A binder for this site on the DUF2591 domain-containing protein from Pseudomonadota has to match mixed chemistry. The target's strands and loops expose nonpolar side chains among polar and charged ones, and covering a polar group is costly unless the binder replaces the hydrogen bonds it makes with water.

Target sequence: MAYQLHIERDPSISLDEWRAAILGQASLKEDEHPVTSVNPVTGERISIPGRPGDVAVLVDGEWIKAFSWNQGRASFNAPRNLSAVDPTMAAAMQLAVALSAVIRGDEGEVYPLAG

Starting design, a helical minibinder of 94 residues: SEEEWKDEAEDKFRNLFKNMFELFEMFMKKVEKMASKEEARKYIEKYRGYQEQFDKDMKDFYKLLEEGDEKELKEFLEKVKEHFREAEESLEND

Predicted starting complex, target first:
């Protein structure tokens, strides 16, 4: 889904605070490796660089890059299931609680942190 | 500032690009399940078209990031979102 959700707070979330919240969650890890894909027809590699504060979520035994941090807030692509059943959404809710932040969509709507 | 809007635009594009990886995986899984070589061939050609568009969008994005202005880059990001949405809808309809 191309719609993004944000973990945001006033005052903004420092990179140090973001990293500390990640260390408190066993299902999360910071992962600054590039995000890559390979064209299966041509073999050409397409890559985009990793950045400080990039985070992967453990989903069904695999680490999936889900969150980025930029300019005082974190962002992630909205999963299809916006409840705690989805591992990415559950992680976002836990991070928002830990940081005393809200989850807000691109259109400004606020999401509940429990459920 | 110029660094702030460029950083924000790159972050947004990076997140869209992660979705494109997931979409490529879904396309390939569908191809693996097809029993007909003719159906598989047609689907691969559609997939190739979407991938070529995303490759072009990648090149165009980094060119605009270097040479364009904030308005051009924002308009471009909306176009990329539409390209992704079109590909995603095609996957869901198949």
């Amino acid at each position: 889904m191309a719609y993004q959700l944000h973990i945001e707070r006033d005052p903004s979330i420092s990179l140090d605070e973001w990293r500390a919240a990640i260390l408190g969650q066993a299902s999360l890890k910071e992962d600054e490796h590039p995000v890559t894909s390979v064209n299966p027809v041509t073999g050409e590699r397409i890559s985009i660089p990793g950045r400080p504060g990039d985070v992967a979520v453990l989903v069904d035994g695999e680490w999936i890059k889900a969150f980025s941090w930029n300019q005082g807030r974190a962002s992630f692509n909205a999963p299809r299931n916006l409840s705690a059943v989805d591992p990415t959404m559950a992680a976002a809710m836990q991070l928002a609680v830990a940081l005393s932040a809200v989850i807000r969509g691109d259109e400004g709507e606020v999401y509940p942190l429990a459920g | 500032s110029e660094e702030e809007w460029k950083d924000e635009a790159e972050d947004k594009f990076r997140n869209l690009f992660k979705n494109m990886f997931e979409l490529f995986e879904m396309f390939m899984k569908k191809v693996e399940k097809m029993a007909s070589k003719e159906e598989a061939r047609k689907y691969i050609e559609k997939y190739r078209g979407y991938q070529e568009q995303f490759d072009k969008d990648m090149k165009d994005f980094y060119k605009l990031l270097e040479e364009g202005d904030e308005k051009e880059l924002k308009e471009f990001l909306e176009k990329v979102k539409e390209h992704f949405r079109e590909a995603e809808e095609s996957l869901e309809n198949d």

All structures and outcomes here are computed rather than measured, so real binding may differ.

## Position 4

The first candidate changes the binder's glutamate 4 to serine. In helix 1, the glutamate rests against the target's Gln71, and a backbone hydrogen bond links the pair. One would expect this variant to bind far more weakly than the start. It cannot be placed reliably on the target, perhaps because serine is too short to support Gln71. The start remains the working design.

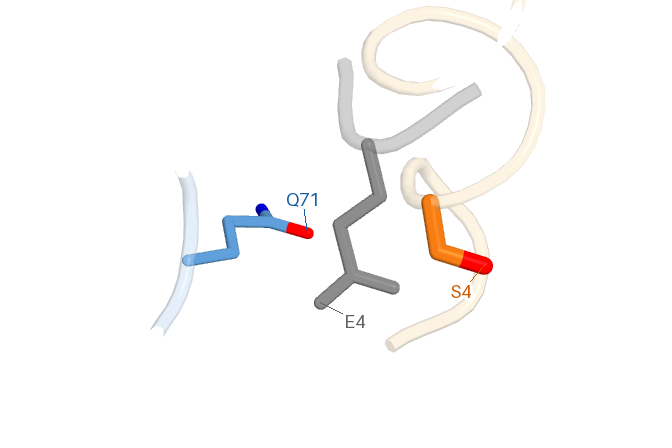
Glutamate 4 to serine beside target Gln71, with the old side chain gray, the new one orange and the target blue. The close-ups each come from a single predicted structure, whose polar contacts are dashed; only those that persist from model to model count as bonds in the text.

## Position 15

Next comes asparagine 15 to arginine, in helix 1. The asparagine hydrogen-bonds to target Ser68 and, through backbone, to Asn77. Carrying arginine, the design is predicted to be a much weaker binder, and it is dropped. No dependable complex emerges, suggesting that a long, charged side chain fits this polar spot poorly.

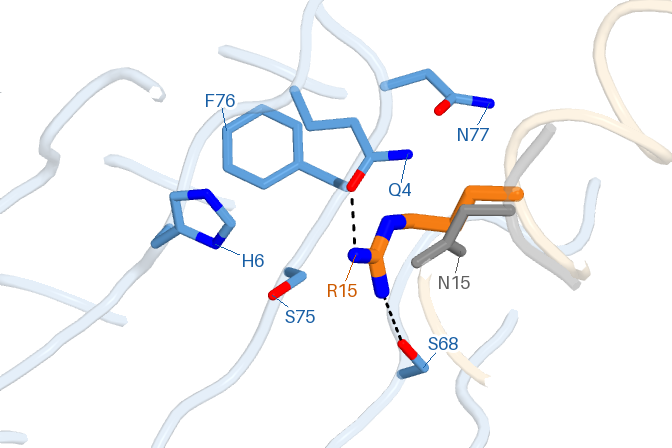
Asparagine 15 to arginine, near target Gln4, Ser68 and Asn77.

## Positions 15, 19 and 84

This candidate combines asparagine 15 to serine, asparagine 19 to isoleucine and phenylalanine 84 to tyrosine. Binder Asn15 bonds to target Ser68 and Asn77, Asn19 bonds to Asn77 and the Met1 backbone, and Phe84 touches Met1 and Ala2. The variant is predicted to bind far less avidly and is set aside. Its placement is uncertain. Lost hydrogen bonds may matter, but no single substitution can be blamed.

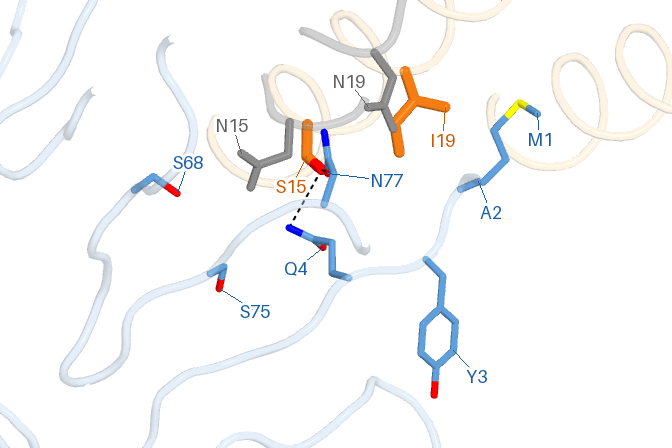
Asparagine 15 to serine and asparagine 19 to isoleucine, near target Met1, Ser68 and Asn77.

## Position 21

Changing phenylalanine 21 to methionine replaces a helix 1 ring that lies across target Val35, Thr36 and Ser37. By prediction, this binder should bind far less avidly, so phenylalanine stays. No convincing bound arrangement appears, possibly because a flexible chain covers this strand less well than a flat ring.

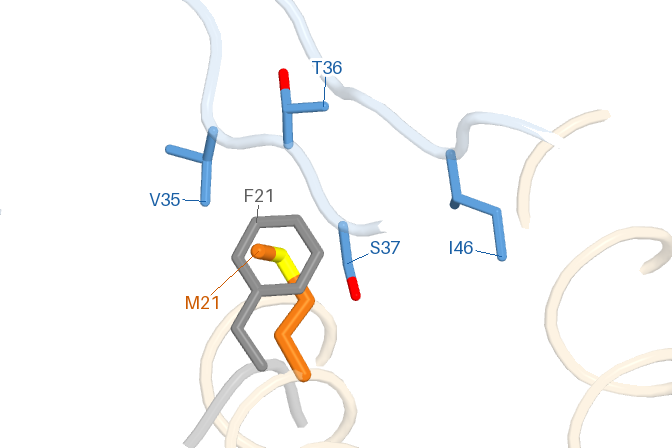
Phenylalanine 21 to methionine, with target Val35, Thr36, Ser37 and Ile46.

## Position 84

In helix 3, phenylalanine 84 to isoleucine alters the side chain facing target Met1 and Ala2. The modelled interaction is greatly strengthened, and this becomes the working design. Ile84 touches only Ala2, while binder Asn19 settles against Met1 and loses its bond to target Asn77. A smaller side chain may accommodate the target's N-terminus better, though the contacts hardly explain so large a gain.

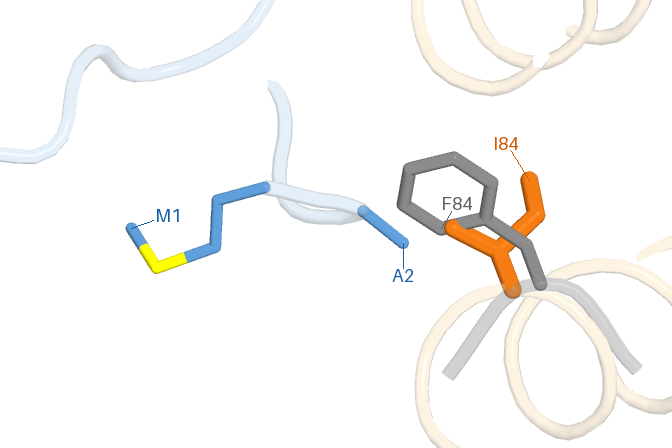
Phenylalanine 84 to isoleucine, beside target Met1 and Ala2.

## Position 51

Glutamine 51 to phenylalanine replaces a helix 2 amide that touches and hydrogen-bonds to target Asn39. One would expect much tighter binding, and the substitution is carried forward. The ring lies against target Asn39, Pro40 and Val41, with a backbone hydrogen bond to Asn39. Binder Phe21 now reaches target Ile48, and binder Phe24 reaches Val38 and Asn39. Burying the nonpolar proline and valine probably helps.

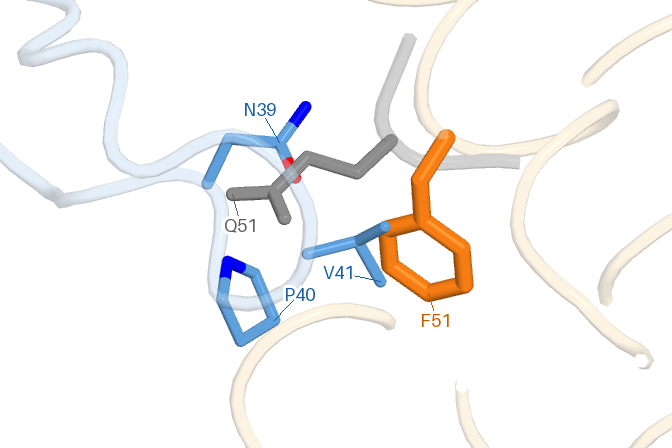
Glutamine 51 to phenylalanine, with target Asn39, Pro40 and Val41.

## Tyrosine at 51

Phenylalanine 51 to tyrosine adds a hydroxyl to the ring covering target Asn39, Pro40 and Val41. The result is predicted to be a weaker binder and is not kept. Tyrosine hydrogen-bonds to the target backbone at Asn39 and Glu44, and trades Pro40 and Val41 for Val38 and Ile46. Binder Phe21 and Phe24 lose their recently gained contacts. Satisfying the hydroxyl seems to draw the ring off its nonpolar patch.

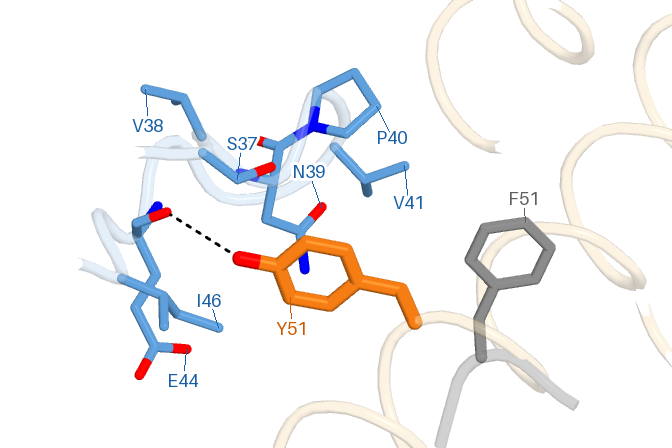
Phenylalanine 51 to tyrosine, among target Asn39, Pro40, Val41, Glu44 and Ile46.

## Positions 15, 19 and 51

Here asparagine 15 to glutamate joins asparagine 19 to tryptophan and phenylalanine 51 to leucine. Binder Asn15 contacts target Gln4, Ser68 and Asn77, Asn19 holds Met1, and Phe51 spans Asn39 to Val41. The variant is expected to bind far less avidly and is dropped. Glu15 only grazes Gln4 and Ser68, Trp19 touches Met1 without a hydrogen bond, and Leu51 still covers Pro40 and Val41. Binder Glu4 and Glu8 release target Gln71 and Arg73. The polar network appears disrupted, although the substitutions' effects cannot be separated.

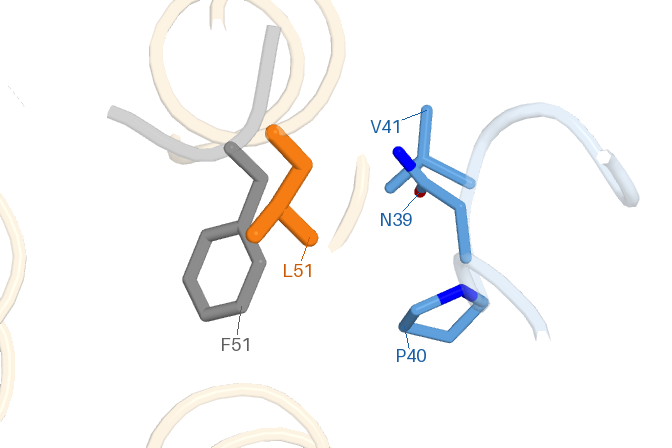
Phenylalanine 51 to leucine, with target Asn39, Pro40 and Val41.

## Threonine at 51

Phenylalanine 51 to threonine puts a small polar residue where the ring meets target Asn39, Pro40 and Val41. As modelled, this binder should bind less avidly, so the ring stays. Threonine keeps the backbone bond to Asn39 but leans only on Val41, and binder Phe21 and Phe24 each lose some contact. It probably covers too little of the loop.

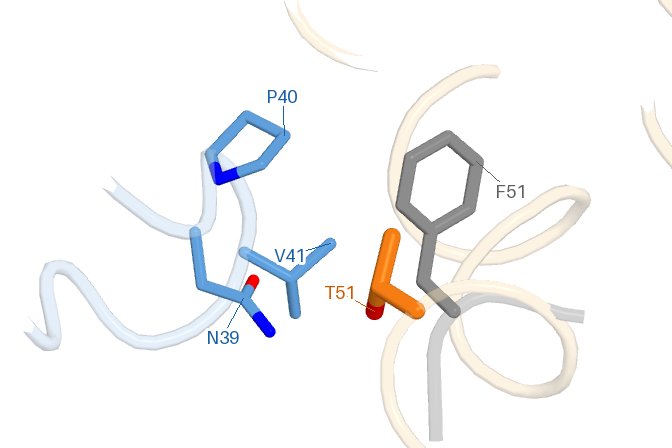
Phenylalanine 51 to threonine, beside target Asn39, Pro40 and Val41.

## Position 19

Asparagine 19 to threonine changes the helix 1 residue that touches target Met1 and bonds to its backbone. The predicted interaction is about equally strong, leaving the working design unchanged. Threonine preserves those contacts and bonds to target Asn77, while binder Arg85 loses a bond to target Ala2. Another small polar residue apparently serves here.

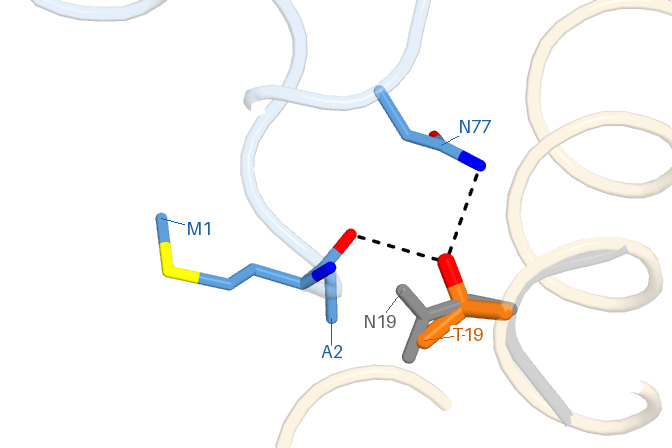
Asparagine 19 to threonine, with target Met1, Ala2 and Asn77.

## Positions 12, 17 and 28

This candidate changes lysine 12 to arginine, phenylalanine 17 to methionine and methionine 28 to proline, all in helix 1. Binder Lys12 has a backbone hydrogen bond with target Gln4 and sits near Arg73, Phe17 touches Ile46 and Ile48, and Met28 touches Pro40. One would expect tighter binding, and all three enter the working design.

Arg12 forms a salt bridge with target Asp106, though still near the like-charged Arg73. Met17 retains Ile48, and Pro28 retains Pro40. The salt bridge may outweigh losses elsewhere, including binder Asn15's bond to target Ser68, but the credit belongs to the set.

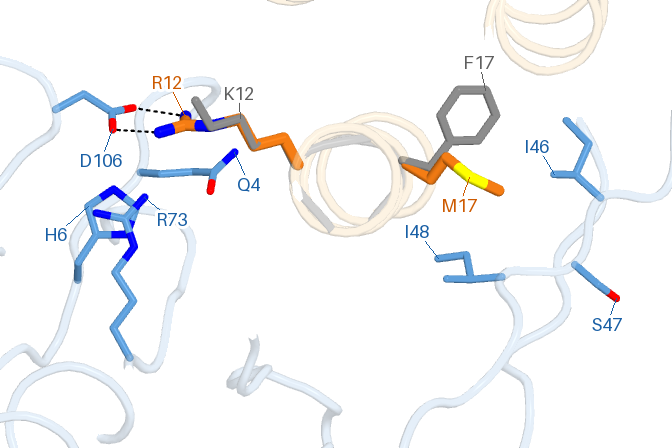
Lysine 12 to arginine and phenylalanine 17 to methionine, near target Ile48, Arg73 and Asp106.

## Lysine at 51

Phenylalanine 51 to lysine brings a charge to the position covering target Asn39, Pro40 and Val41. Carrying lysine, the design is predicted to be a far weaker binder and is discarded. Lysine forms a salt bridge with target Glu44 and touches Asn39 and Ile46, but leaves Pro40 and Val41. Binder Phe24 also loses Val38 and Asn39. The ion pair apparently cannot repay the lost nonpolar contact.

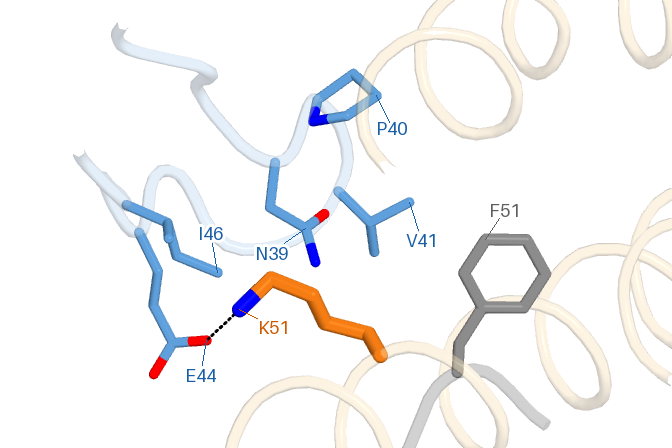
Phenylalanine 51 to lysine, with target Pro40, Val41, Glu44 and Ile46.

## Position 27

Phenylalanine 27 to tryptophan enlarges a helix 1 ring resting on target Pro40 and Val41. The variant is expected to bind less avidly and is not adopted. Tryptophan touches only Pro40, and binder Phe51 no longer lies against target Asn39, suggesting that extra bulk disturbs the fit around the loop.

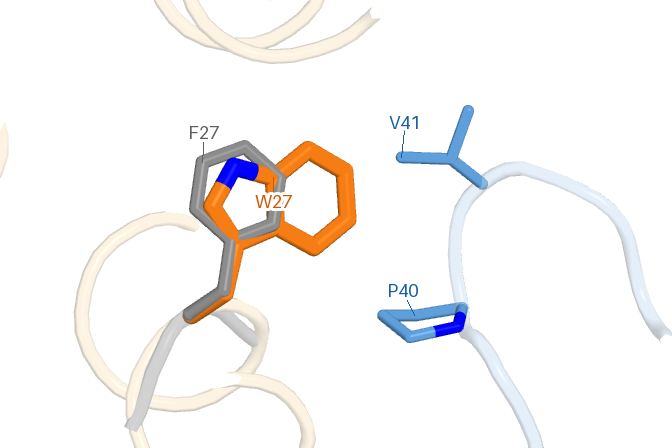
Phenylalanine 27 to tryptophan, beside target Pro40 and Val41.

## Position 18

Lysine 18 to glutamate reverses a helix 1 charge that only brushes target Ile48, Lys65, Ala66, Phe67 and Asn77. By prediction, this binder should bind about as avidly as the working design, which stands. Glutamate makes a salt bridge with Lys65, but the cost of shedding water may cancel the benefit.

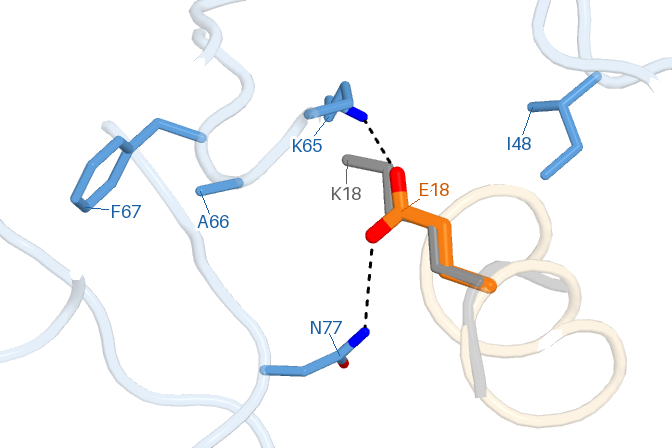
Lysine 18 to glutamate, near target Ile48, Lys65 and Asn77.

## Histidine at 21

Phenylalanine 21 to histidine changes a ring that now touches target Val35, Thr36, Ser37, Ile46 and Ile48. The computed interaction is roughly preserved, and phenylalanine is retained. Histidine touches Val35 and Ser37 and hydrogen-bonds to the latter, perhaps offsetting its smaller footprint. Unlike methionine it keeps a flat ring, although methionine was tried in an earlier design.

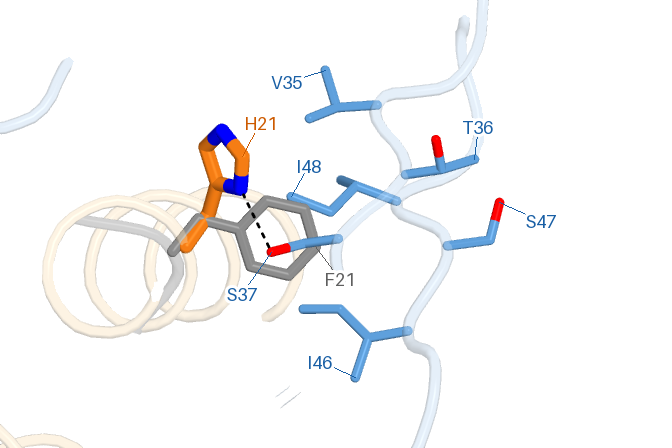
Phenylalanine 21 to histidine, with target Val35, Ser37, Ile46 and Ile48.

## Position 81

In helix 3, lysine 81 to glutamate replaces a side chain lying against target Ala2. One would expect about equally tight binding, so lysine stays. Glutamate leaves Ala2 and sits near the like-charged target Asp106, while binder Arg12 is no longer close to target Arg73. One repulsion may simply replace another.

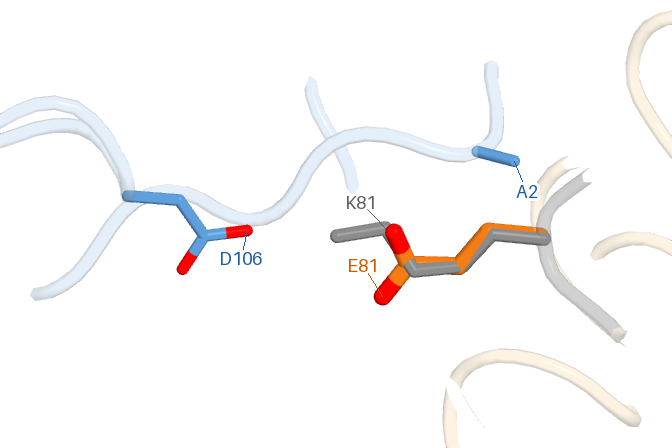
Lysine 81 to glutamate, with target Ala2 and Asp106.

## What the predictions favor

The best design overall, predicted to bind far more tightly than the start, carries phenylalanine 84 to isoleucine, glutamine 51 to phenylalanine, lysine 12 to arginine, phenylalanine 17 to methionine and methionine 28 to proline.

Final sequence: SEEEWKDEAEDRFRNLMKNMFELFEMFPKKVEKMASKEEARKYIEKYRGYFEQFDKDMKDFYKLLEEGDEKELKEFLEKVKEHIREAEESLEND

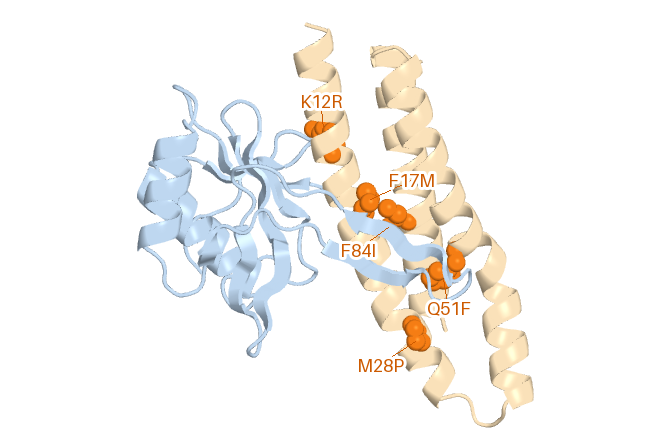
The final complex, with the target pale blue, the binder pale orange and side chains that differ from the start as orange spheres.

The predictions favor nonpolar cover for the target's Pro40 and Val41, supplied by phenylalanines at binder positions 51 and 27, with Phe24 alongside. They also favor a flat ring at 21 and isoleucine over phenylalanine at 84. Along the polar part of helix 1, they support keeping Glu4, Asn15 and a small hydrogen-bonding residue at 19, while nearby acidic residues pair with target Arg51 and Arg73.

They disfavor polar or charged side chains at 51, tryptophan at 27, methionine at 21, arginine at 15 and serine at 4. In these models, an added hydrogen bond or salt bridge does not reliably improve binding, and it is a poor trade when it pulls position 51 away from Pro40 and Val41.